Side-chain substitutions in a nanobody against an HMA domain-containing protein

The target, from an HMA domain-containing protein of Pseudomonadota: MATAAPADGSTYRLEVAGLACPFCAYGIEKRLNRIEGVERLETHIKEGAVVVAMKEGATLDEATAKRAVEEAGFTLNGFERESSGGSE

The starting nanobody (VHH): QVQLVESGGGLVQPGGSLRLSCAASGFTGSILAMSWVRQAPGEGFEWVSSIGQNGIILDGDSAKGRFTTSRDDAKNTLYLQMSNLQPEDTGVYYCATVYLTYDGLPFTSWGQGTQVTVSS

The two are predicted to dock like this:
């Protein structure tokens, strides 16, 4: 069937209540980076969001993301896997 | 138990000045950063300024040129000196503090806020 897409990891957008200052993200970033398979984080303070890029073959489940956010003192308000341009 | 107590808010005329304080206590680990964040009625949070563990100050757009952030390390107290206040500065000003917990990972706590009202 279809040509295999390039092997990239999945990307997730976490909407975080109270992520309102640059230093406020430290605890979330430290905890997310400890999750197995996390490759890179992009923190968007003005949007209250963190984008998590996973390594090839790895995924992030919502419960794991929620735990990391809450253990840092925040609330996870949204969790969505972002489209990466998959093929049919 | 971690406690953050903001004070120094009040009613001031346009062009006026206020000095906010945030006294921090009860931390079991190092304080990594302290920040001022404000919320106008019916709006989301807006970052005002931060001071890091090494003393580096970062200012948000609303603070540049008008607000000065400082910290008294002996008292674990964060200050915000606000000048040339305008009605748009009206809101609740919160202290947010990032600190290490027992497991060595950072955690963020918020105070209850202090009201700043700028009106004629």
């Amino acid at each position: 069937m279809a040509t295999a897409a390039p092997a990239d990891g999945s990307t997730y957008r976490l909407e975080v209540a109270g992520l309102a200052c640059p230093f406020c993200a430290y605890g979330i970033e430290k905890r997310l980076n400890r999750i197995e398979g996390v490759e890179r984080l992009e923190t968007h303070i003005k949007e209250g969001a963190v984008v998590v890029a996973m390594k090839e073959g790895a995924t992030l489940d919502e419960a794991t993301a929620k735990r990391a956010v809450e253990e840092a003192g925040f609330t996870l308000n949204g969790f969505e896997r972002e489209s990466s341009g998959g093929s049919e | 138990q971690v406690q953050l107590v903001e004070s120094g808010g009040g009613l001031v005329q346009p062009g006026g000045s206020l000095r906010l304080s945030c006294a921090a206590s009860g931390f079991t680990g190092s304080i990594l950063a302290m920040s001022w964040v404000r919320q106008a009625p019916g709006e989301g949070f807006e970052w005002v300024s931060s001071i890091g563990q090494n003393g580096i100050i970062l200012d948000g757009d609303s603070a540049k040129g008008r607000f000065t952030t400082s910290r008294d390390d002996a008292k674990n107290t964060l200050y915000l000196q606000m000048s040339n206040l305008q009605p748009e500065d009206t809101g609740v000003y919160y202290c947010a503090t990032v600190y290490l917990t027992y497991d060595g990972l950072p955690f963020t706590s918020w105070g209850q806020g202090t009201q700043v009202t700028v009106s004629s």

The site comprises the target's A17 to P22 segment, a helical face carrying F23, C24, Y26, G27, K30, R31 and R34, and a neighbouring stretch from E71 to F74. The starting binder gathers A33, S50, L58 and V98 around target F23 and sets S35 against target C21. Its CDR3 residues 105 to 108 run from the target's arginines to F74, while framework residues V37, W47 and W110 cover the loop around target A20.

Numbering is sequential along each chain and follows no antibody scheme. All structures and binding effects here are computed, not measured. Each round modifies the best design so far, called the parent.

1. In terms of predicted binding, V98->T + F107->A is an improvement over the starting design. T98 only grazes target F23 and C24, where valine packed against F23, and A107 keeps target A72 while giving up E71 and G73. Binder W110, meanwhile, gains a hydrogen bond to the backbone of target G73 and packing against F74. Shedding bulk may let this edge settle closer, though neither substitution can be credited alone. Both are carried forward.

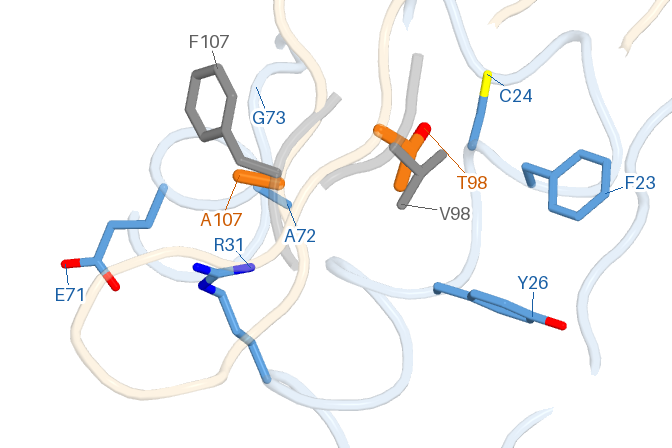
V98->T + F107->A near target F23, C24 and E71 to G73, with old side chains gray, new ones orange and target residues blue. The close-ups each come from a single predicted structure, whose polar contacts are dashed; the text follows the consensus of the predictions, so the two can differ.

2. T101->Q + T108->Y leaves the binder's modelled hold far looser than the parent's. In CDR3, Q101 turns a faint contact with target R31 into a hydrogen bond, and Y108 keeps target A72 and F74 while adding C24. Binder V37 and T98 also gain contacts, but W110 loses its bond to target G73. The tyrosine ring may be too large to sit here without disturbing its neighbours.

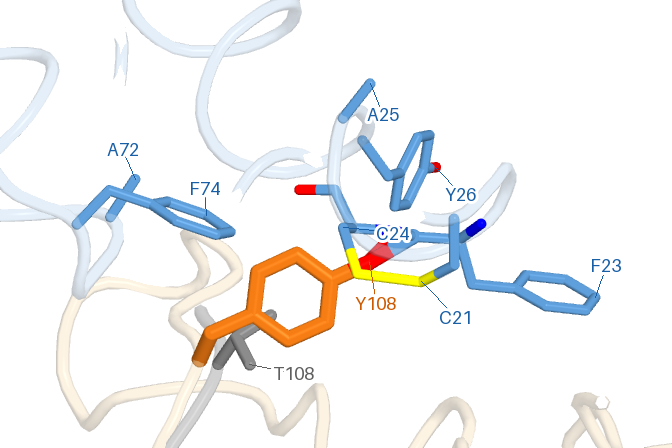
T108->Y among target C24, A72 and F74.

3. Versus the parent, P106->Q + A107->V is predicted to bind far worse. Proline lies against Y26, G27 and K30 of the target helix; glutamine retains only Y26 and the backbone hydrogen bond to R31. V107 has a weaker contact with target A72 than alanine does. A glycine leaves a hollow on a helix surface, and proline's compact ring probably suits the one at G27.

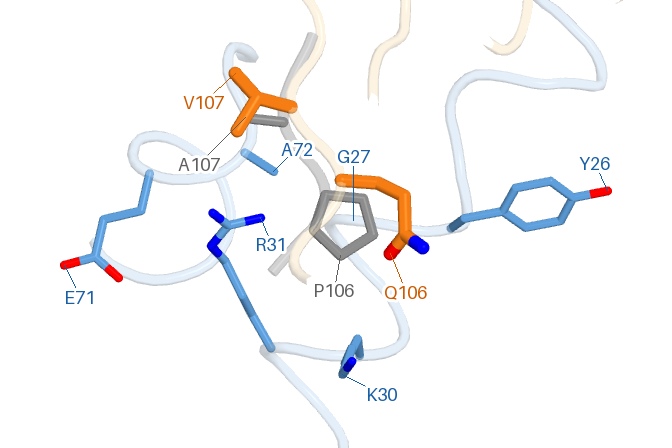
P106->Q + A107->V beside target Y26, G27, K30 and A72.

4. All told, the G52->L + A107->K variant is expected to bind about as well as the parent. In CDR2, L52 rests on target F23, which glycine hardly reaches, and K107 meets target A72 as alanine does. Both positions seem to have room for a longer side chain, although opposing effects could be cancelling. The parent stays.

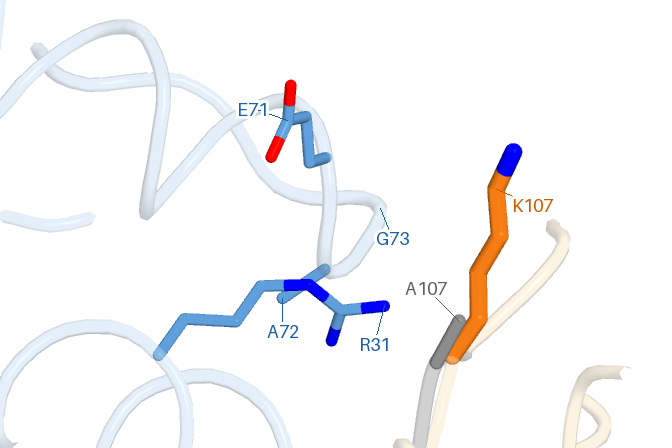
A107->K near target E71, A72 and G73.

5. With S35->V + L105->Q in place, predicted binding falls sharply. The variant cannot be placed reliably on the target, so its contacts are unknown. In the parent, S35 skims target C21 and F23, and L105 lies along target R31 and R34. Branching at 35 or the loss of a nonpolar side chain at 105 could be responsible.

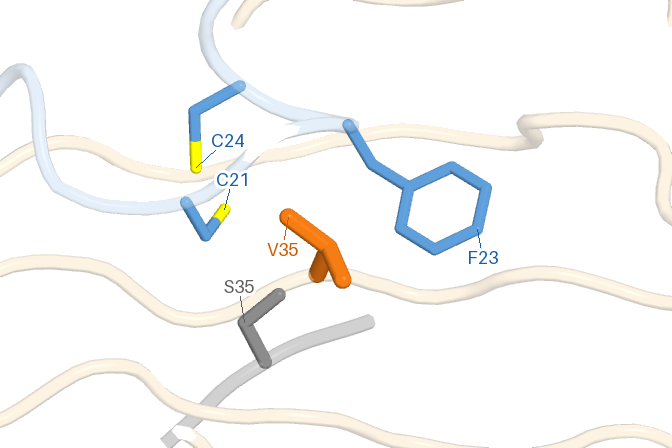
S35->V with target C21, F23 and C24.

6. L105->D + P106->D is a large step backward in computed binding. D105 forms salt bridges with target R31 and R34, and D106 with K30, yet packing on target R34 and G27 disappears and binder A107 comes off target A72. Exposed salt bridges often barely repay the cost of shedding water, and these apparently cannot replace the fit of leucine and proline.

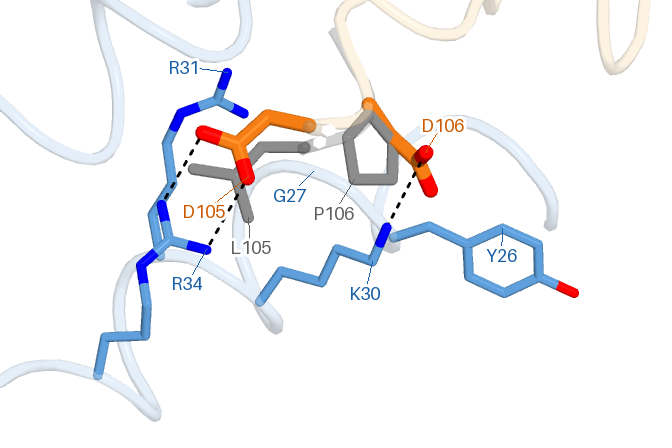
L105->D + P106->D facing target K30, R31 and R34.

7. S35->Y + T98->L loosens the predicted hold. Y35 presses against target C21 and C24, where serine makes only light contact with C21 and F23. L98 remains marginal, brushing target F23 and Y26. The contacts show no obvious loss, so crowding by the two larger side chains is only a guess.

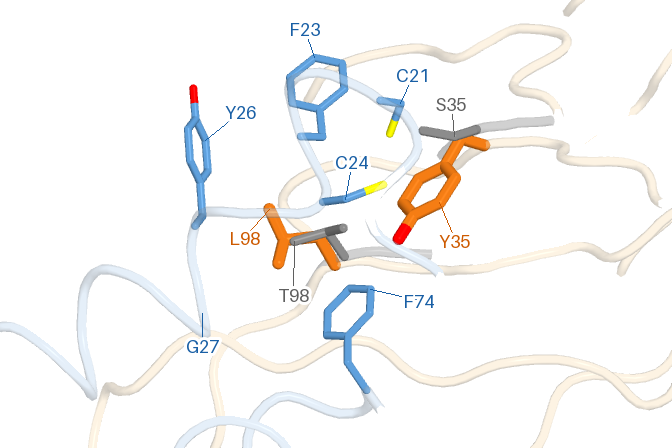
S35->Y + T98->L around target C21, F23, C24 and Y26.

8. Compared with the parent, S50->G + T101->N binds worse in the model. Removing the serine side chain takes away most of this CDR2 position's contact with target F23. N101 stays at the fringe of target R31, as threonine does, and binder D103 gains a salt bridge to that arginine. The lost packing plausibly outweighs the new charge pair.

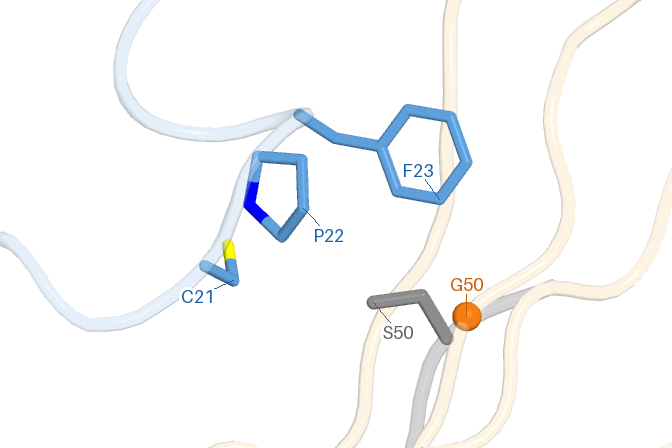
S50->G next to target C21, P22 and F23.

9. Overall, the L105->N + P106->S variant is predicted to bind much more weakly. No dependable arrangement of the complex emerges. The parent's leucine and proline together cover the target helix from Y26 to R34, and two small polar residues probably offer too little nonpolar surface, while also leaving the loop more flexible.

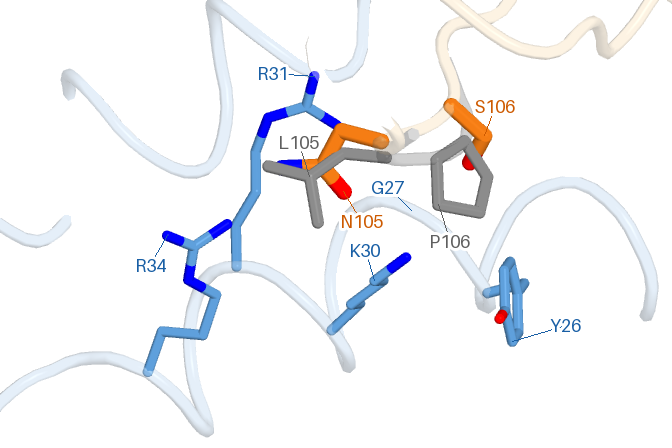
L105->N + P106->S with target Y26, G27, K30, R31 and R34.

10. With L32->Y + P106->H, computed binding falls. In CDR1, Y32 engages target F23 and Y26, where leucine only brushes Y26. H106 keeps target Y26 and the backbone bond to R31 but loses G27 and K30. Glutamine shows the same pattern in round 3, which suggests that the backbone bond alone is not enough.

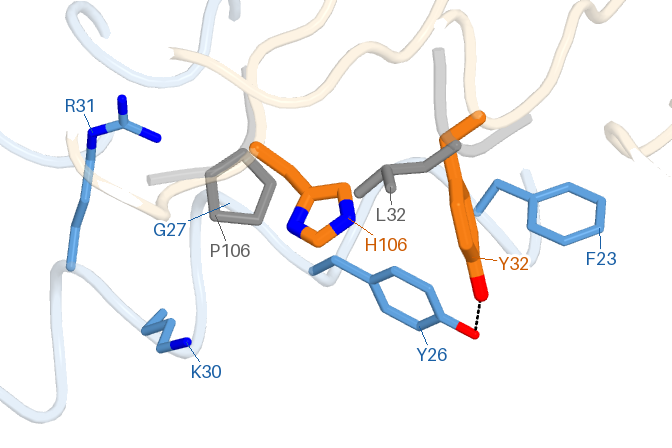
L32->Y + P106->H near target F23, Y26, G27 and K30.

11. For predicted binding, L32->F + P106->V is a large step back from the parent. The binder's placement is too uncertain to read contacts from. Valine is small and nonpolar, so proline's fit against target Y26, G27 and K30 may depend on its ring and fixed backbone too. The bulkier F32 could also contribute.

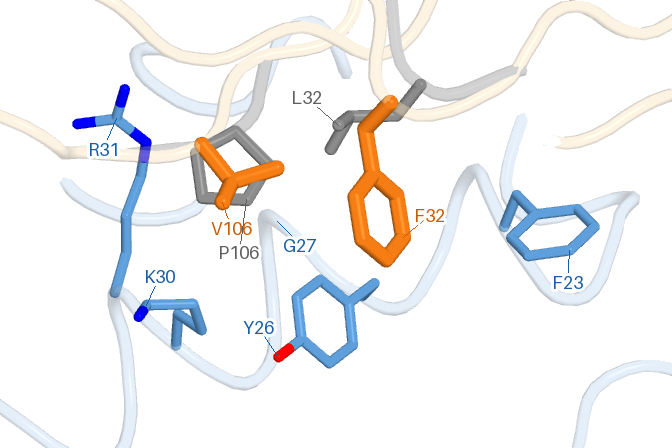
L32->F + P106->V with target F23, Y26, G27 and K30.

12. T101->E + L105->E leaves the modelled grip looser. E101, like threonine, scarcely meets target R31. E105 trades leucine's packing on target R31 and R34 for salt bridges, and binder A107 again loses target A72. As in round 6, these arginines seem better used as a packing surface than as charge partners.

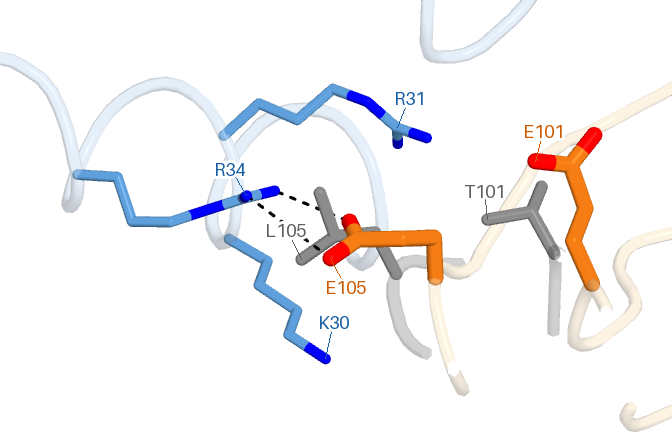
T101->E + L105->E beside target K30, R31 and R34.

13. Against the parent, G52->N + T98->S is expected to bind worse. N52 adds packing on target F23, and S98 has the same glancing contacts with target F23 and C24 as threonine. The contacts do not explain this result, though threonine's methyl group may help support the base of CDR3.

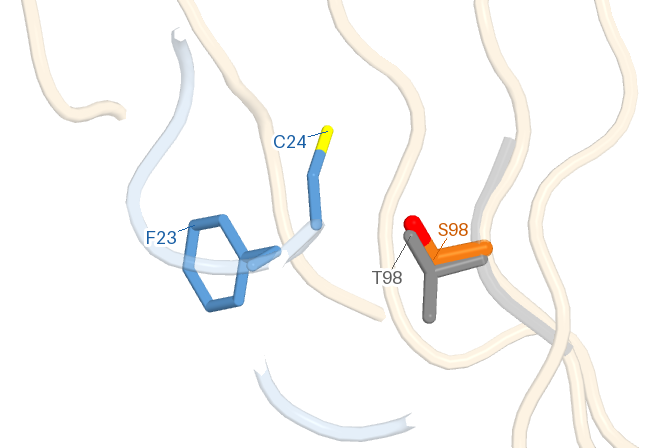
T98->S near target F23 and C24.

14. All told, the A33->G + G52->D variant is predicted to bind more strongly. Packing on target F23 is redistributed: binder positions 33 and 58 largely release it, while D52 and T98 take it up. Framework F45 also reaches target A17. Removing the methyl at 33 while adding a side chain at 52 may let the ring seat differently. The pair is carried forward in the new parent.

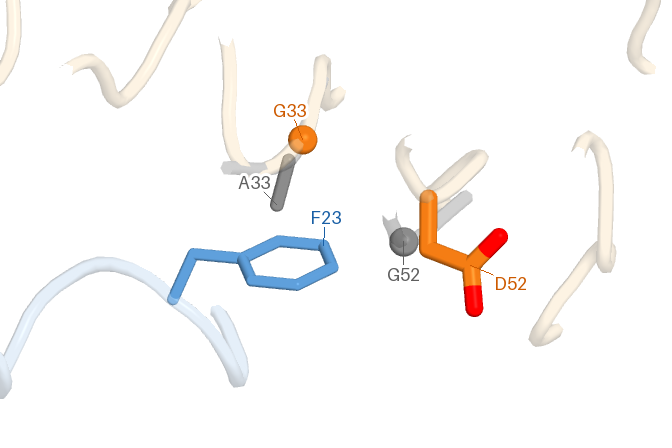
A33->G + G52->D around target F23.

15. With D52->P + T108->Y in place, predicted binding drops steeply, and the complex has no trustworthy geometry. Proline replaces a residue that packs against target F23 and may distort CDR2. Tyrosine at 108 also features in the large loss of round 2, consistent with limited room beside target A72 and F74.

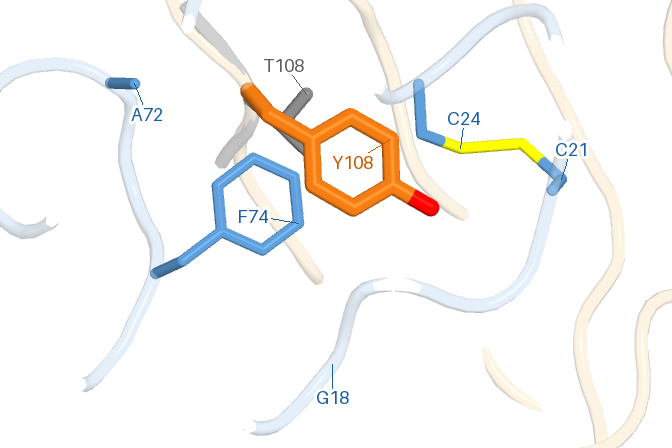
T108->Y with target C21, C24, A72 and F74.

16. In computed binding, S50->A + P106->D is a major step backward. A50 keeps target F23 and adds P22. D106 again makes a salt bridge to target K30 and gives up G27, and binder L32 loses its packing on target Y26. Given the earlier results at 106, the missing proline is the likelier cause.

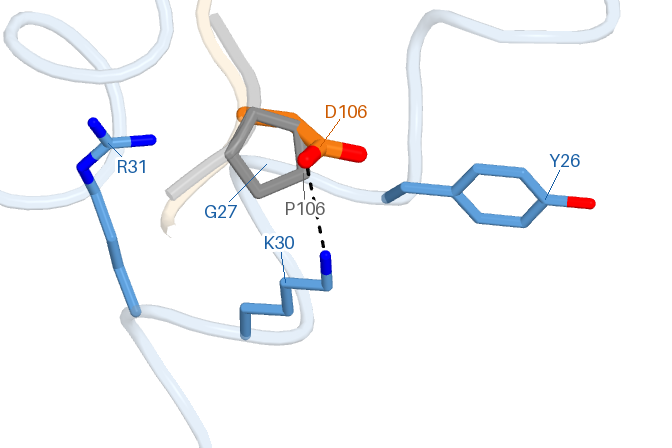
P106->D against target Y26, G27, K30 and R31.

17. S35->K + I51->V leaves the predicted hold much looser. K35 keeps serine's contact with target C21 and adds C24, while V51 is as peripheral to target F23 as isoleucine. The likely cost is burying a long, charged side chain with no evident acidic partner.

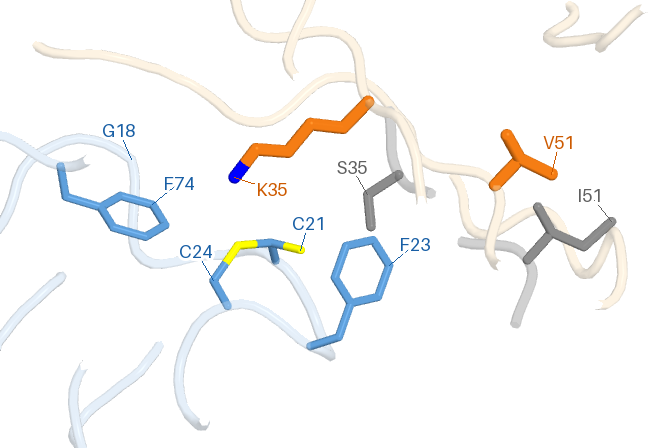
S35->K + I51->V near target C21, F23 and C24.

18. Versus the parent, L32->M + S50->R binds far worse in the model. M32 retains little of leucine's contact with target Y26. R50 still meets target F23, but binder S35, W47 and D52 lose their packing on target C21, A20 and F23 respectively. Losses this widespread suggest that arginine props the centre of the interface open.

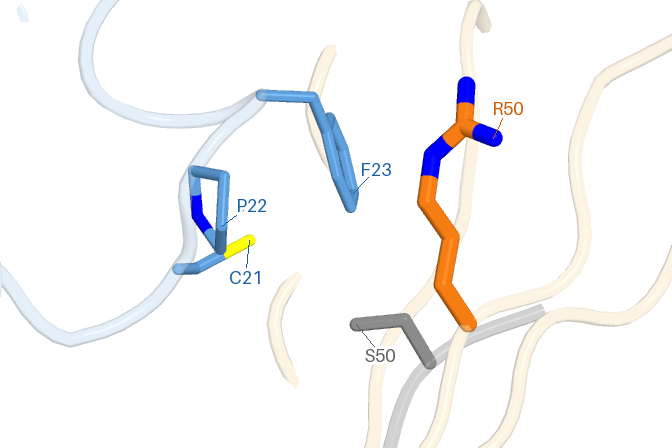
S50->R beside target C21, P22 and F23.

19. On balance, the S35->G + D52->R variant is expected to bind much more weakly. G35 gives up target C21 and only grazes F23, while R52 leaves target F23 and finds no lasting partner. Both positions lose packing, so both may contribute, and the parent stands.

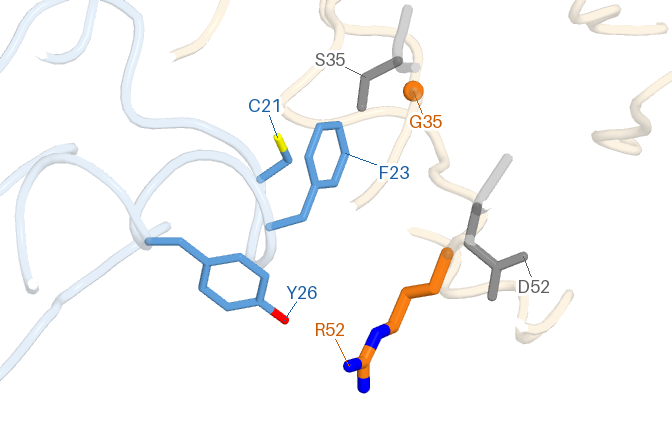
S35->G + D52->R with target C21, F23 and Y26.

The best design comes from round 14 and carries A33->G + G52->D + V98->T + F107->A. It is predicted to bind far better than the start, with moderate confidence in the modelled interface.

Its sequence: QVQLVESGGGLVQPGGSLRLSCAASGFTGSILGMSWVRQAPGEGFEWVSSIDQNGIILDGDSAKGRFTTSRDDAKNTLYLQMSNLQPEDTGVYYCATTYLTYDGLPATSWGQGTQVTVSS

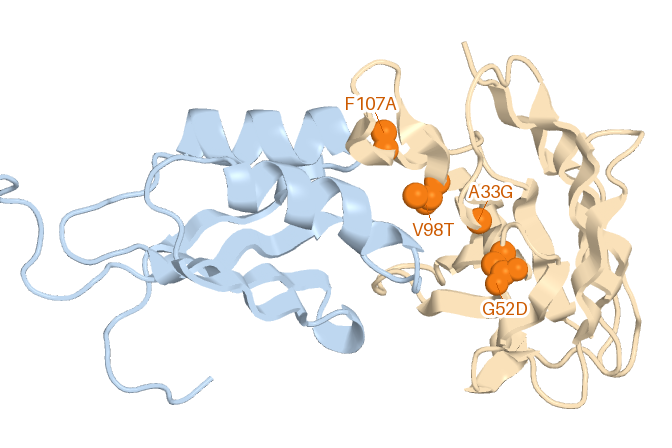
The final complex, with the target pale blue, the binder pale orange and side chains that differ from the start as orange spheres.

Because the substitutions come in pairs, the preference at any one position is an inference. On the target helix, the predictions favor compact nonpolar packing: binder P106 over Y26, G27 and K30, with its backbone bonded to R31, and binder L105 along R31 and R34. Every variant that replaces either fares worse, even when it gains salt bridges. Beside target A72 to F74, they favor keeping binder T108, with its backbone hydrogen bond to A72, and W110, bonded to the backbone of G73. Alanine suffices at 107, and lysine appears tolerated.

Around target C21 and F23, the predictions favor small binder side chains: serine at 35 and 50, threonine at 98, and glycine at 33 together with aspartate at 52. Binder L32 covers target Y26, framework F45 and W47 cover the A17 to P22 segment, and L58 rests on target P22. They argue against bulky or basic residues at 35, arginine at 50 or 52, trimming either serine to glycine, tyrosine at 108, and trading the packing of L105 or P106 for charge pairs.